# A nanobody against Modifier of suppressor tRNAs

The target, Modifier of suppressor tRNAs: MKFIDFDISKAKELFVRNEVYDIMLHNGTVQEDVVLFSFDGENLETIYKFSNLDGDFWETSAVKMYRIKKEH

The starting nanobody: EVQLVESGGGLVQPGGSLRLSCAASGFSISDAHMSWVRQAPGKGLEWIGTISPGGRINYNPSLKSLVTISRDNSKNTLYLQMNSLRAEDTATYYCAAIVFYREGGYPTVERYWGQGTTVTVSS

The two are predicted to dock like this:
């Protein structure tokens, strides 16, 4: 199953979809089994990041592509 | 059936401390991302921090000096220690879980929320 382009405008949709994803970072590495977290930052702005089971976090700006894990 | 039940809220003086608990049932907290989130009156949700299955803890940087997250896997209970409380810490505090399951050979995820416990910081 192929990766799909990611951009920040998709973050809310992917959070609401509530799936397990794999992400490809701009440096070309793949992080498997990630989920979206949402936080409120300053000024009550919703901020999304990806996280794996080990508790590593990636900013959405680091993510080039994604795929839904169970669809492949 | 999954439940998350928060407790330990109440009235506390400015500068005081409080420990909140979240008792989980229906899954093992050692297999989940367990989070604390709060909502001040009239405000949006604010993430406090998360403890992940491996035990790593990540905090909201703006709150990191005020809070400590811990868990007791044998009691299936998540804790939030809050210190040096201020009026702006008045909020409903929620426990939240992201639980991973393997069904049909694929990972899936379910998200659960507790009912919340209210903390009021006032003179």

The site centres on target strands bearing the hydrophobic V20, V35, F37, F39 and F57, beside a turn running from L53 to the acidic D56. The binder's CDR1 meets target F37, CDR2 follows the turn, and framework W47 rests on target F39. CDR3 crosses target V20 and V35, reaching F15, N18, K69 and K70.

Numbering is sequential along each chain, not an antibody scheme. All structures are computed, and the rankings reflect predictions rather than measured affinities. Each variant is built from, and compared with, the best design so far, the incumbent.

## The turn and the hydrophobic strands

Binder S52 only grazes target L53, D54 and G55. With S52->T, predicted affinity is lower. No reliable pose emerges, though one possibility is that a branched side chain lacks room so near the turn.

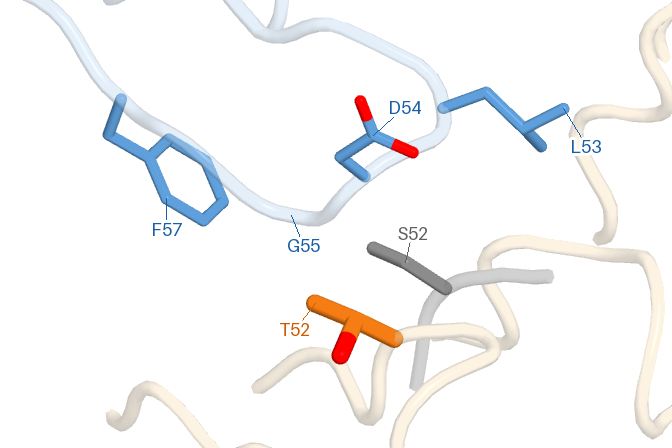
S52->T beside target L53, D54, G55 and F57, with the old side chain gray, the new one orange and target residues blue. These views use one predicted model apiece and draw its polar contacts as dashes; the text counts only contacts that most of the models share.

I98->A trims a CDR3 side chain that rests on target F37. The variant ranks about the same, and the incumbent stays. Alanine makes no lasting contact, which suggests that this bit of packing is dispensable.

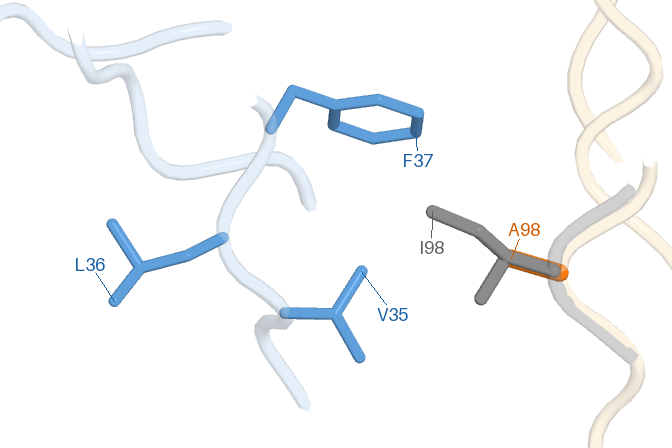
I98->A near target V35, L36 and F37.

S52->Q/V109->E changes the serine at the turn and a CDR3 valine lying against target N18, E19, V20 and V35. Predicted affinity decreases, with no dependable pose. Glutamine may crowd the turn, or glutamate may sit badly between target E19 and the valines.

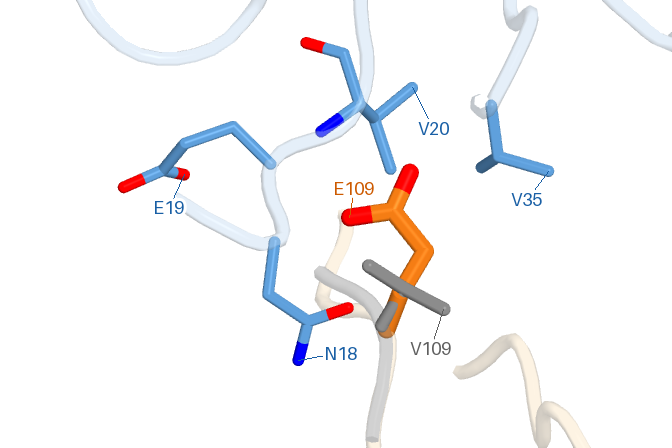
V109->E laid onto the incumbent's pose, with target N18, E19, V20 and V35.

In CDR1, S35->W replaces a serine that just brushes target F37. The swap is expected to hurt. The binder's placement becomes uncertain, perhaps because an indole needs more space than this position offers.

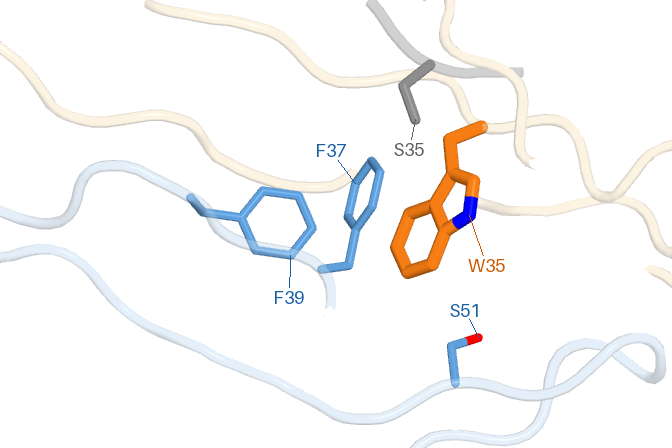
S35->W with target F37, F39 and S51.

S52->N/P53->Y alters the turn-facing serine and the neighbouring proline, which leans on target L53. This variant ranks lower and has no convincing pose. Every larger residue at binder position 52 has accompanied a loss, consistent with a tight fit, although only threonine is tested alone.

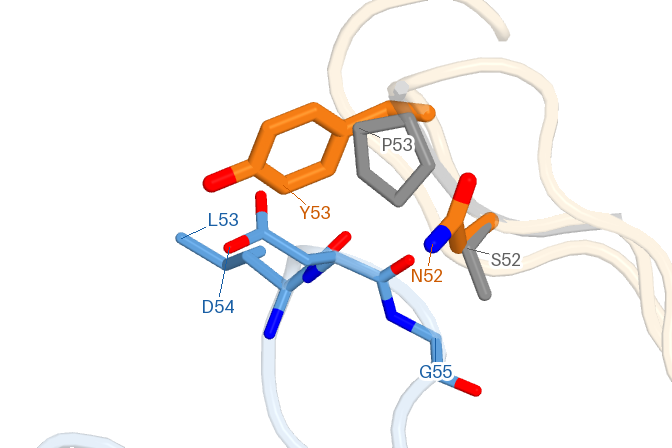
S52->N/P53->Y laid onto the incumbent's pose, with target L53, D54 and G55.

## CDR1 and CDR2 around target L53

I29->V/H33->F pairs two CDR1 swaps. I29 has no stable target contact, while H33 touches target F37 and hydrogen-bonds to the N52 backbone. Predicted affinity is higher, and both swaps carry forward.

V29 stays off the interface, and F33 meets target V35, F37, N52 and L53. Binder F100 and R102 pick up target D33, while binder V109 leaves target V35. Broader hydrophobic packing may contribute, but neither swap is isolated.

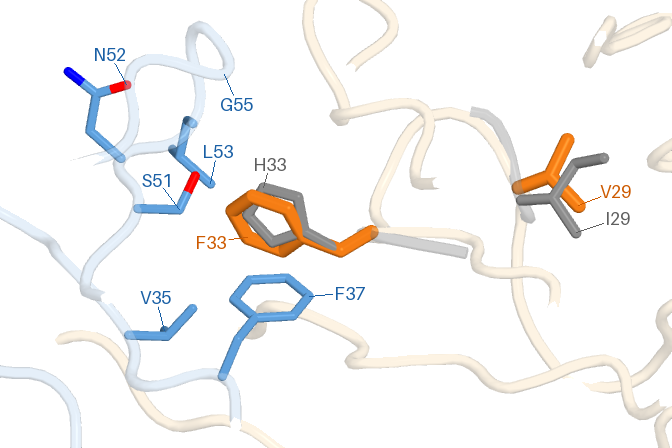
I29->V/H33->F, with target V35, F37, N52 and L53.

G54->K adds a side chain where binder glycine makes only a main-chain hydrogen bond with target L53. Predicted affinity increases greatly, making this the incumbent.

Lysine keeps that bond, lies against target L53 and D54, and forms a salt bridge with D54. Its aliphatic stem and positive tip probably suit this hydrophobic and acidic pair. Elsewhere the contacts with target D33 disappear, and binder V109 trades packing on target V20 for a backbone bond with N18.

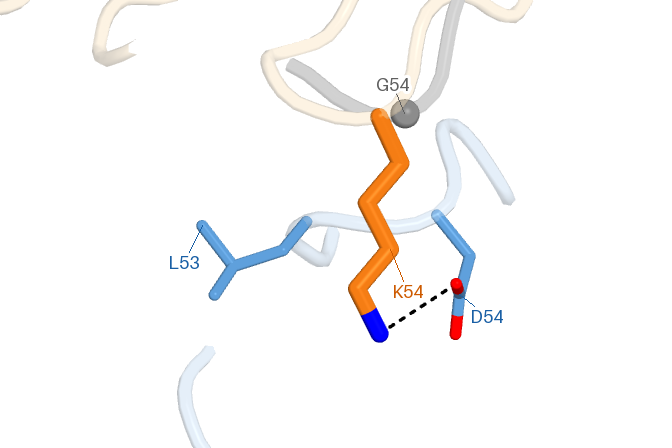
G54->K beside target L53 and D54.

## The polar rim and the aromatic floor

R56->S/R111->M removes two binder arginines. R56 lies along target D54 and G55 and pairs with D56, while R111 hydrogen-bonds to target N18 and the backbones of F15 and L36. The variant ranks far lower, without a trustworthy pose. Losing polar anchors on both flanks is a plausible cause, though their shares are unknown.

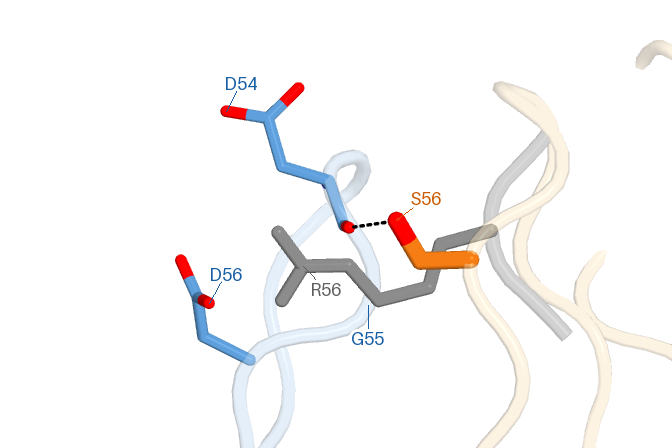
R56->S beside target D54, G55 and D56.

P53->H/R102->S replaces the proline against target L53 and a CDR3 arginine with no persistent partner in the incumbent. Predicted affinity is much lower. No clear pose is available to explain it, but proline may help hold CDR2 in shape.

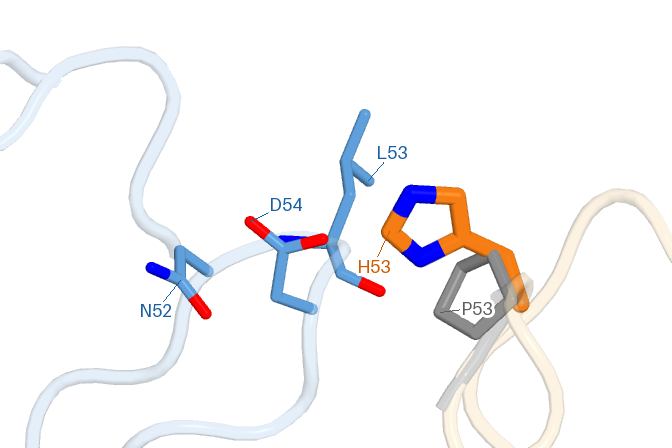
P53->H laid onto the incumbent's pose, with target N52, L53 and D54.

Binder T50 sits on target F37, and binder P53 on target L53. Changing both, in T50->V/P53->V, is expected to hurt badly. The valines retain those contacts and V50 adds target F57, while binder V109 loses its backbone bond with target N18 and regains V20. These shifts hardly explain so large a drop.

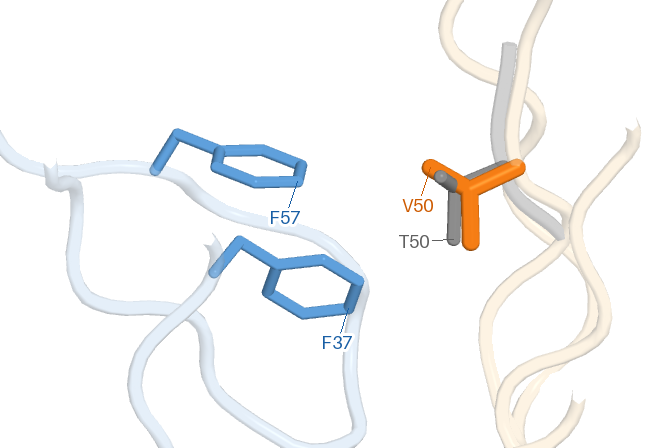
T50->V with target F37 and F57.

T50->L/T108->V changes the threonine on target F37 again, along with a CDR3 threonine that skims target N18 and V20. Predicted affinity decreases sharply. L50 reaches target F37 and F57, and V108 still skims V20. Binder F33 loses target V35, and the backbone bond from binder V109 goes again. Both replacements at position 50 remove a hydroxyl, which may matter, but neither comes alone.

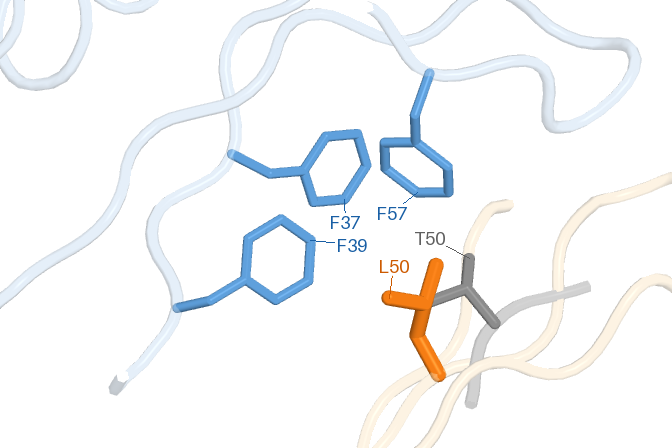
T50->L with target F37, F39 and F57.

Binder N58 hydrogen-bonds to the backbone of target G55 and touches F57. On its own, N58->V ranks far lower. The pose is uncertain, but valine's side chain cannot supply that hydrogen bond, a likely reason for the loss.

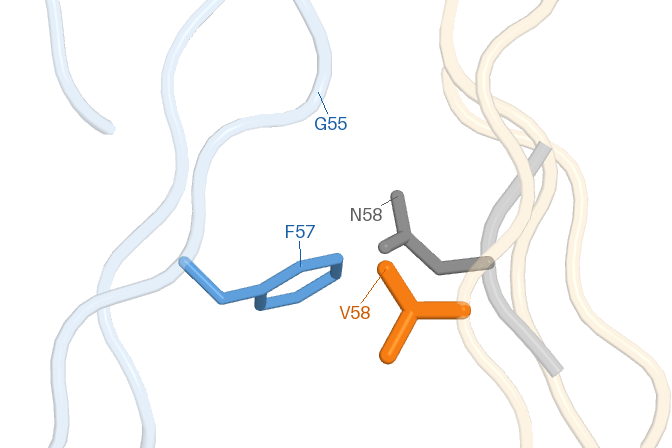
N58->V beside target G55 and F57.

F33->M/F100->P removes two binder rings: F33 covers target V35, F37 and S51 through L53, and F100 covers V20, V35 and L53. Predicted affinity is far lower. M33 keeps target F37, N52 and L53, but P100 keeps only L53, and binder S52 and K54 lose their hydrogen bonds to that residue. Uncovering the target valines and loosening the turn probably both contribute.

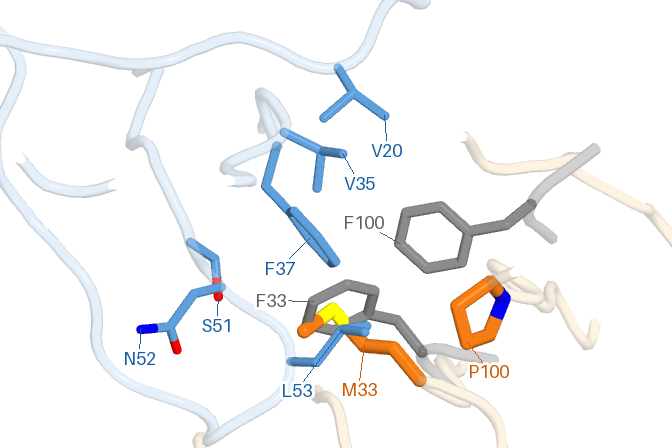
F33->M/F100->P with target V20, V35, F37 and L53.

## The acidic turn and the target's C-terminus

R56->T/G104->A replaces the arginine paired with target D56 and a CDR3 glycine that just reaches target H72. Predicted affinity is essentially unchanged, so the incumbent stays. T56 touches target G55 and hydrogen-bonds to the D54 backbone, A104 has no regular partner, and binder P107 gains target E71. The salt bridge seems replaceable, perhaps because the new bond compensates.

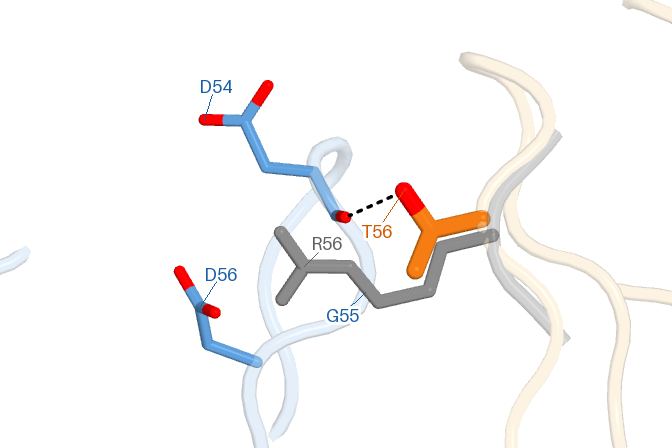
R56->T beside target D54, G55 and D56.

K54->Y/P107->L exchanges the lysine paired with target D54 and a proline resting on target V20 and K69. The variant ranks lower. Tyrosine preserves the packing and backbone bond but not the salt bridge, L107 touches only target V20, and binder S52 loses its bond to target L53. The result fits a role for charge at binder position 54 without isolating it.

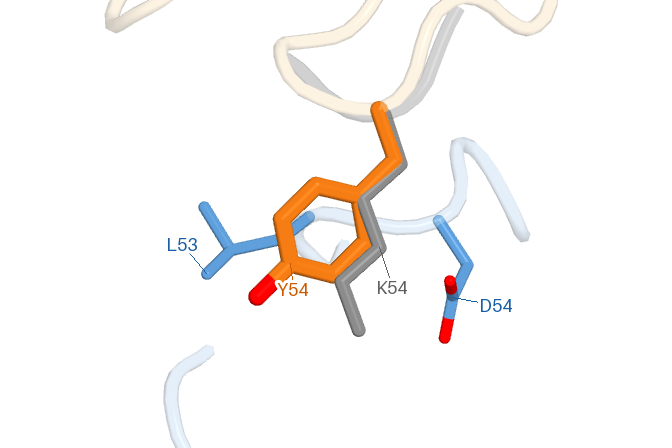
K54->Y beside target L53 and D54.

## CDR1 over target F37

S28->T/F33->H changes a binder serine away from the interface and restores histidine where phenylalanine spans target V35, F37 and S51 through L53. Predicted affinity increases, and this becomes the incumbent.

T28 makes no lasting contact and H33 touches only target F37, while binder I98 gains target V35 and binder P107 gains target E71. The contacts do not readily explain the gain. Opposite swaps at position 33 have each ranked higher in different company, so neither ring is clearly preferred.

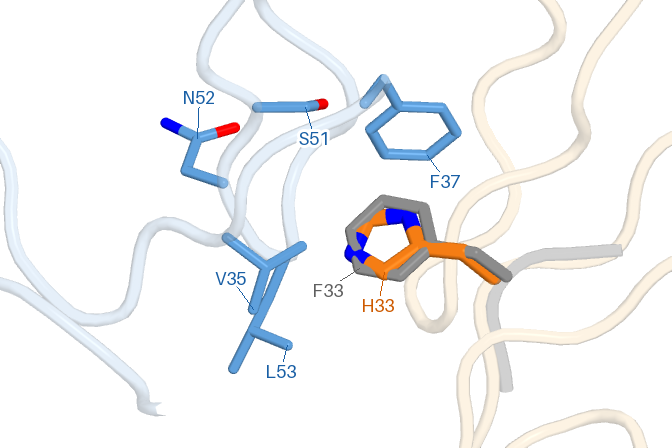
F33->H with target V35, F37, S51, N52 and L53.

H33->L/R56->K replaces the histidine on target F37 and the arginine paired with target D56. Together the swaps are expected to hurt greatly. K56 keeps the salt bridge, but L33 contacts target L53 instead of F37, and binder K54 and G105 lose their backbone bonds to target L53 and E71, respectively. As with methionine, the missing ring is a reasonable suspect.

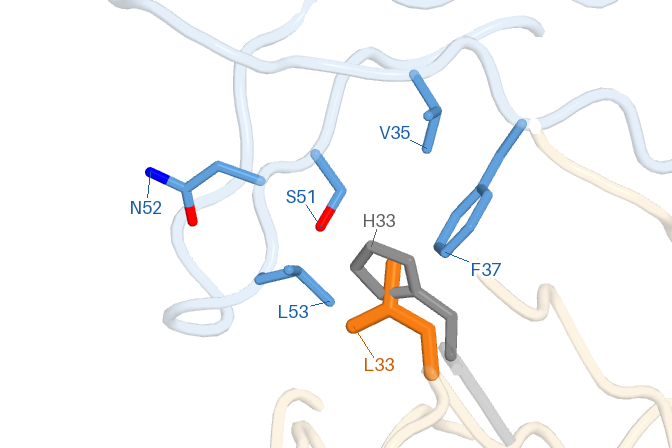
H33->L with target V35, F37, S51, N52 and L53.

## The whole interface

The best design carries S28->T/I29->V/G54->K, with histidine back at position 33. It ranks far higher than the start, and its interface is confidently predicted.

Its sequence: EVQLVESGGGLVQPGGSLRLSCAASGFTVSDAHMSWVRQAPGKGLEWIGTISPKGRINYNPSLKSLVTISRDNSKNTLYLQMNSLRAEDTATYYCAAIVFYREGGYPTVERYWGQGTTVTVSS

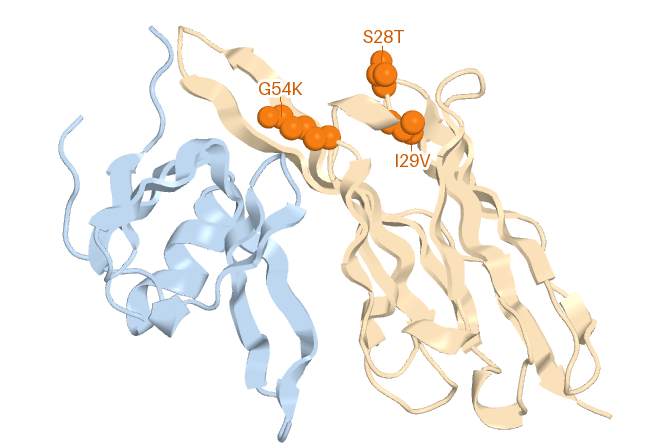
The final complex, with the target pale blue, the binder pale orange and side chains that differ from the start as orange spheres.

The predictions favor a CDR2 closely matched to the target's turn. The clearest evidence is for lysine at binder position 54, pairing with target D54, asparagine at 58, bonding to the target backbone, and a small serine at 52. Paired swaps also support keeping binder T50 and P53, whereas position 56 accepts threonine as well as arginine.

Over the hydrophobic strands, they favor a ring at binder position 33 and phenylalanine at 100, with binder P107, V109 and R111 holding the flank, though all of this rests on paired swaps. They argue against bulk at binder positions 35 and 52, and against aliphatic replacements for the polar T50 and N58, even beside the target's aromatic rings.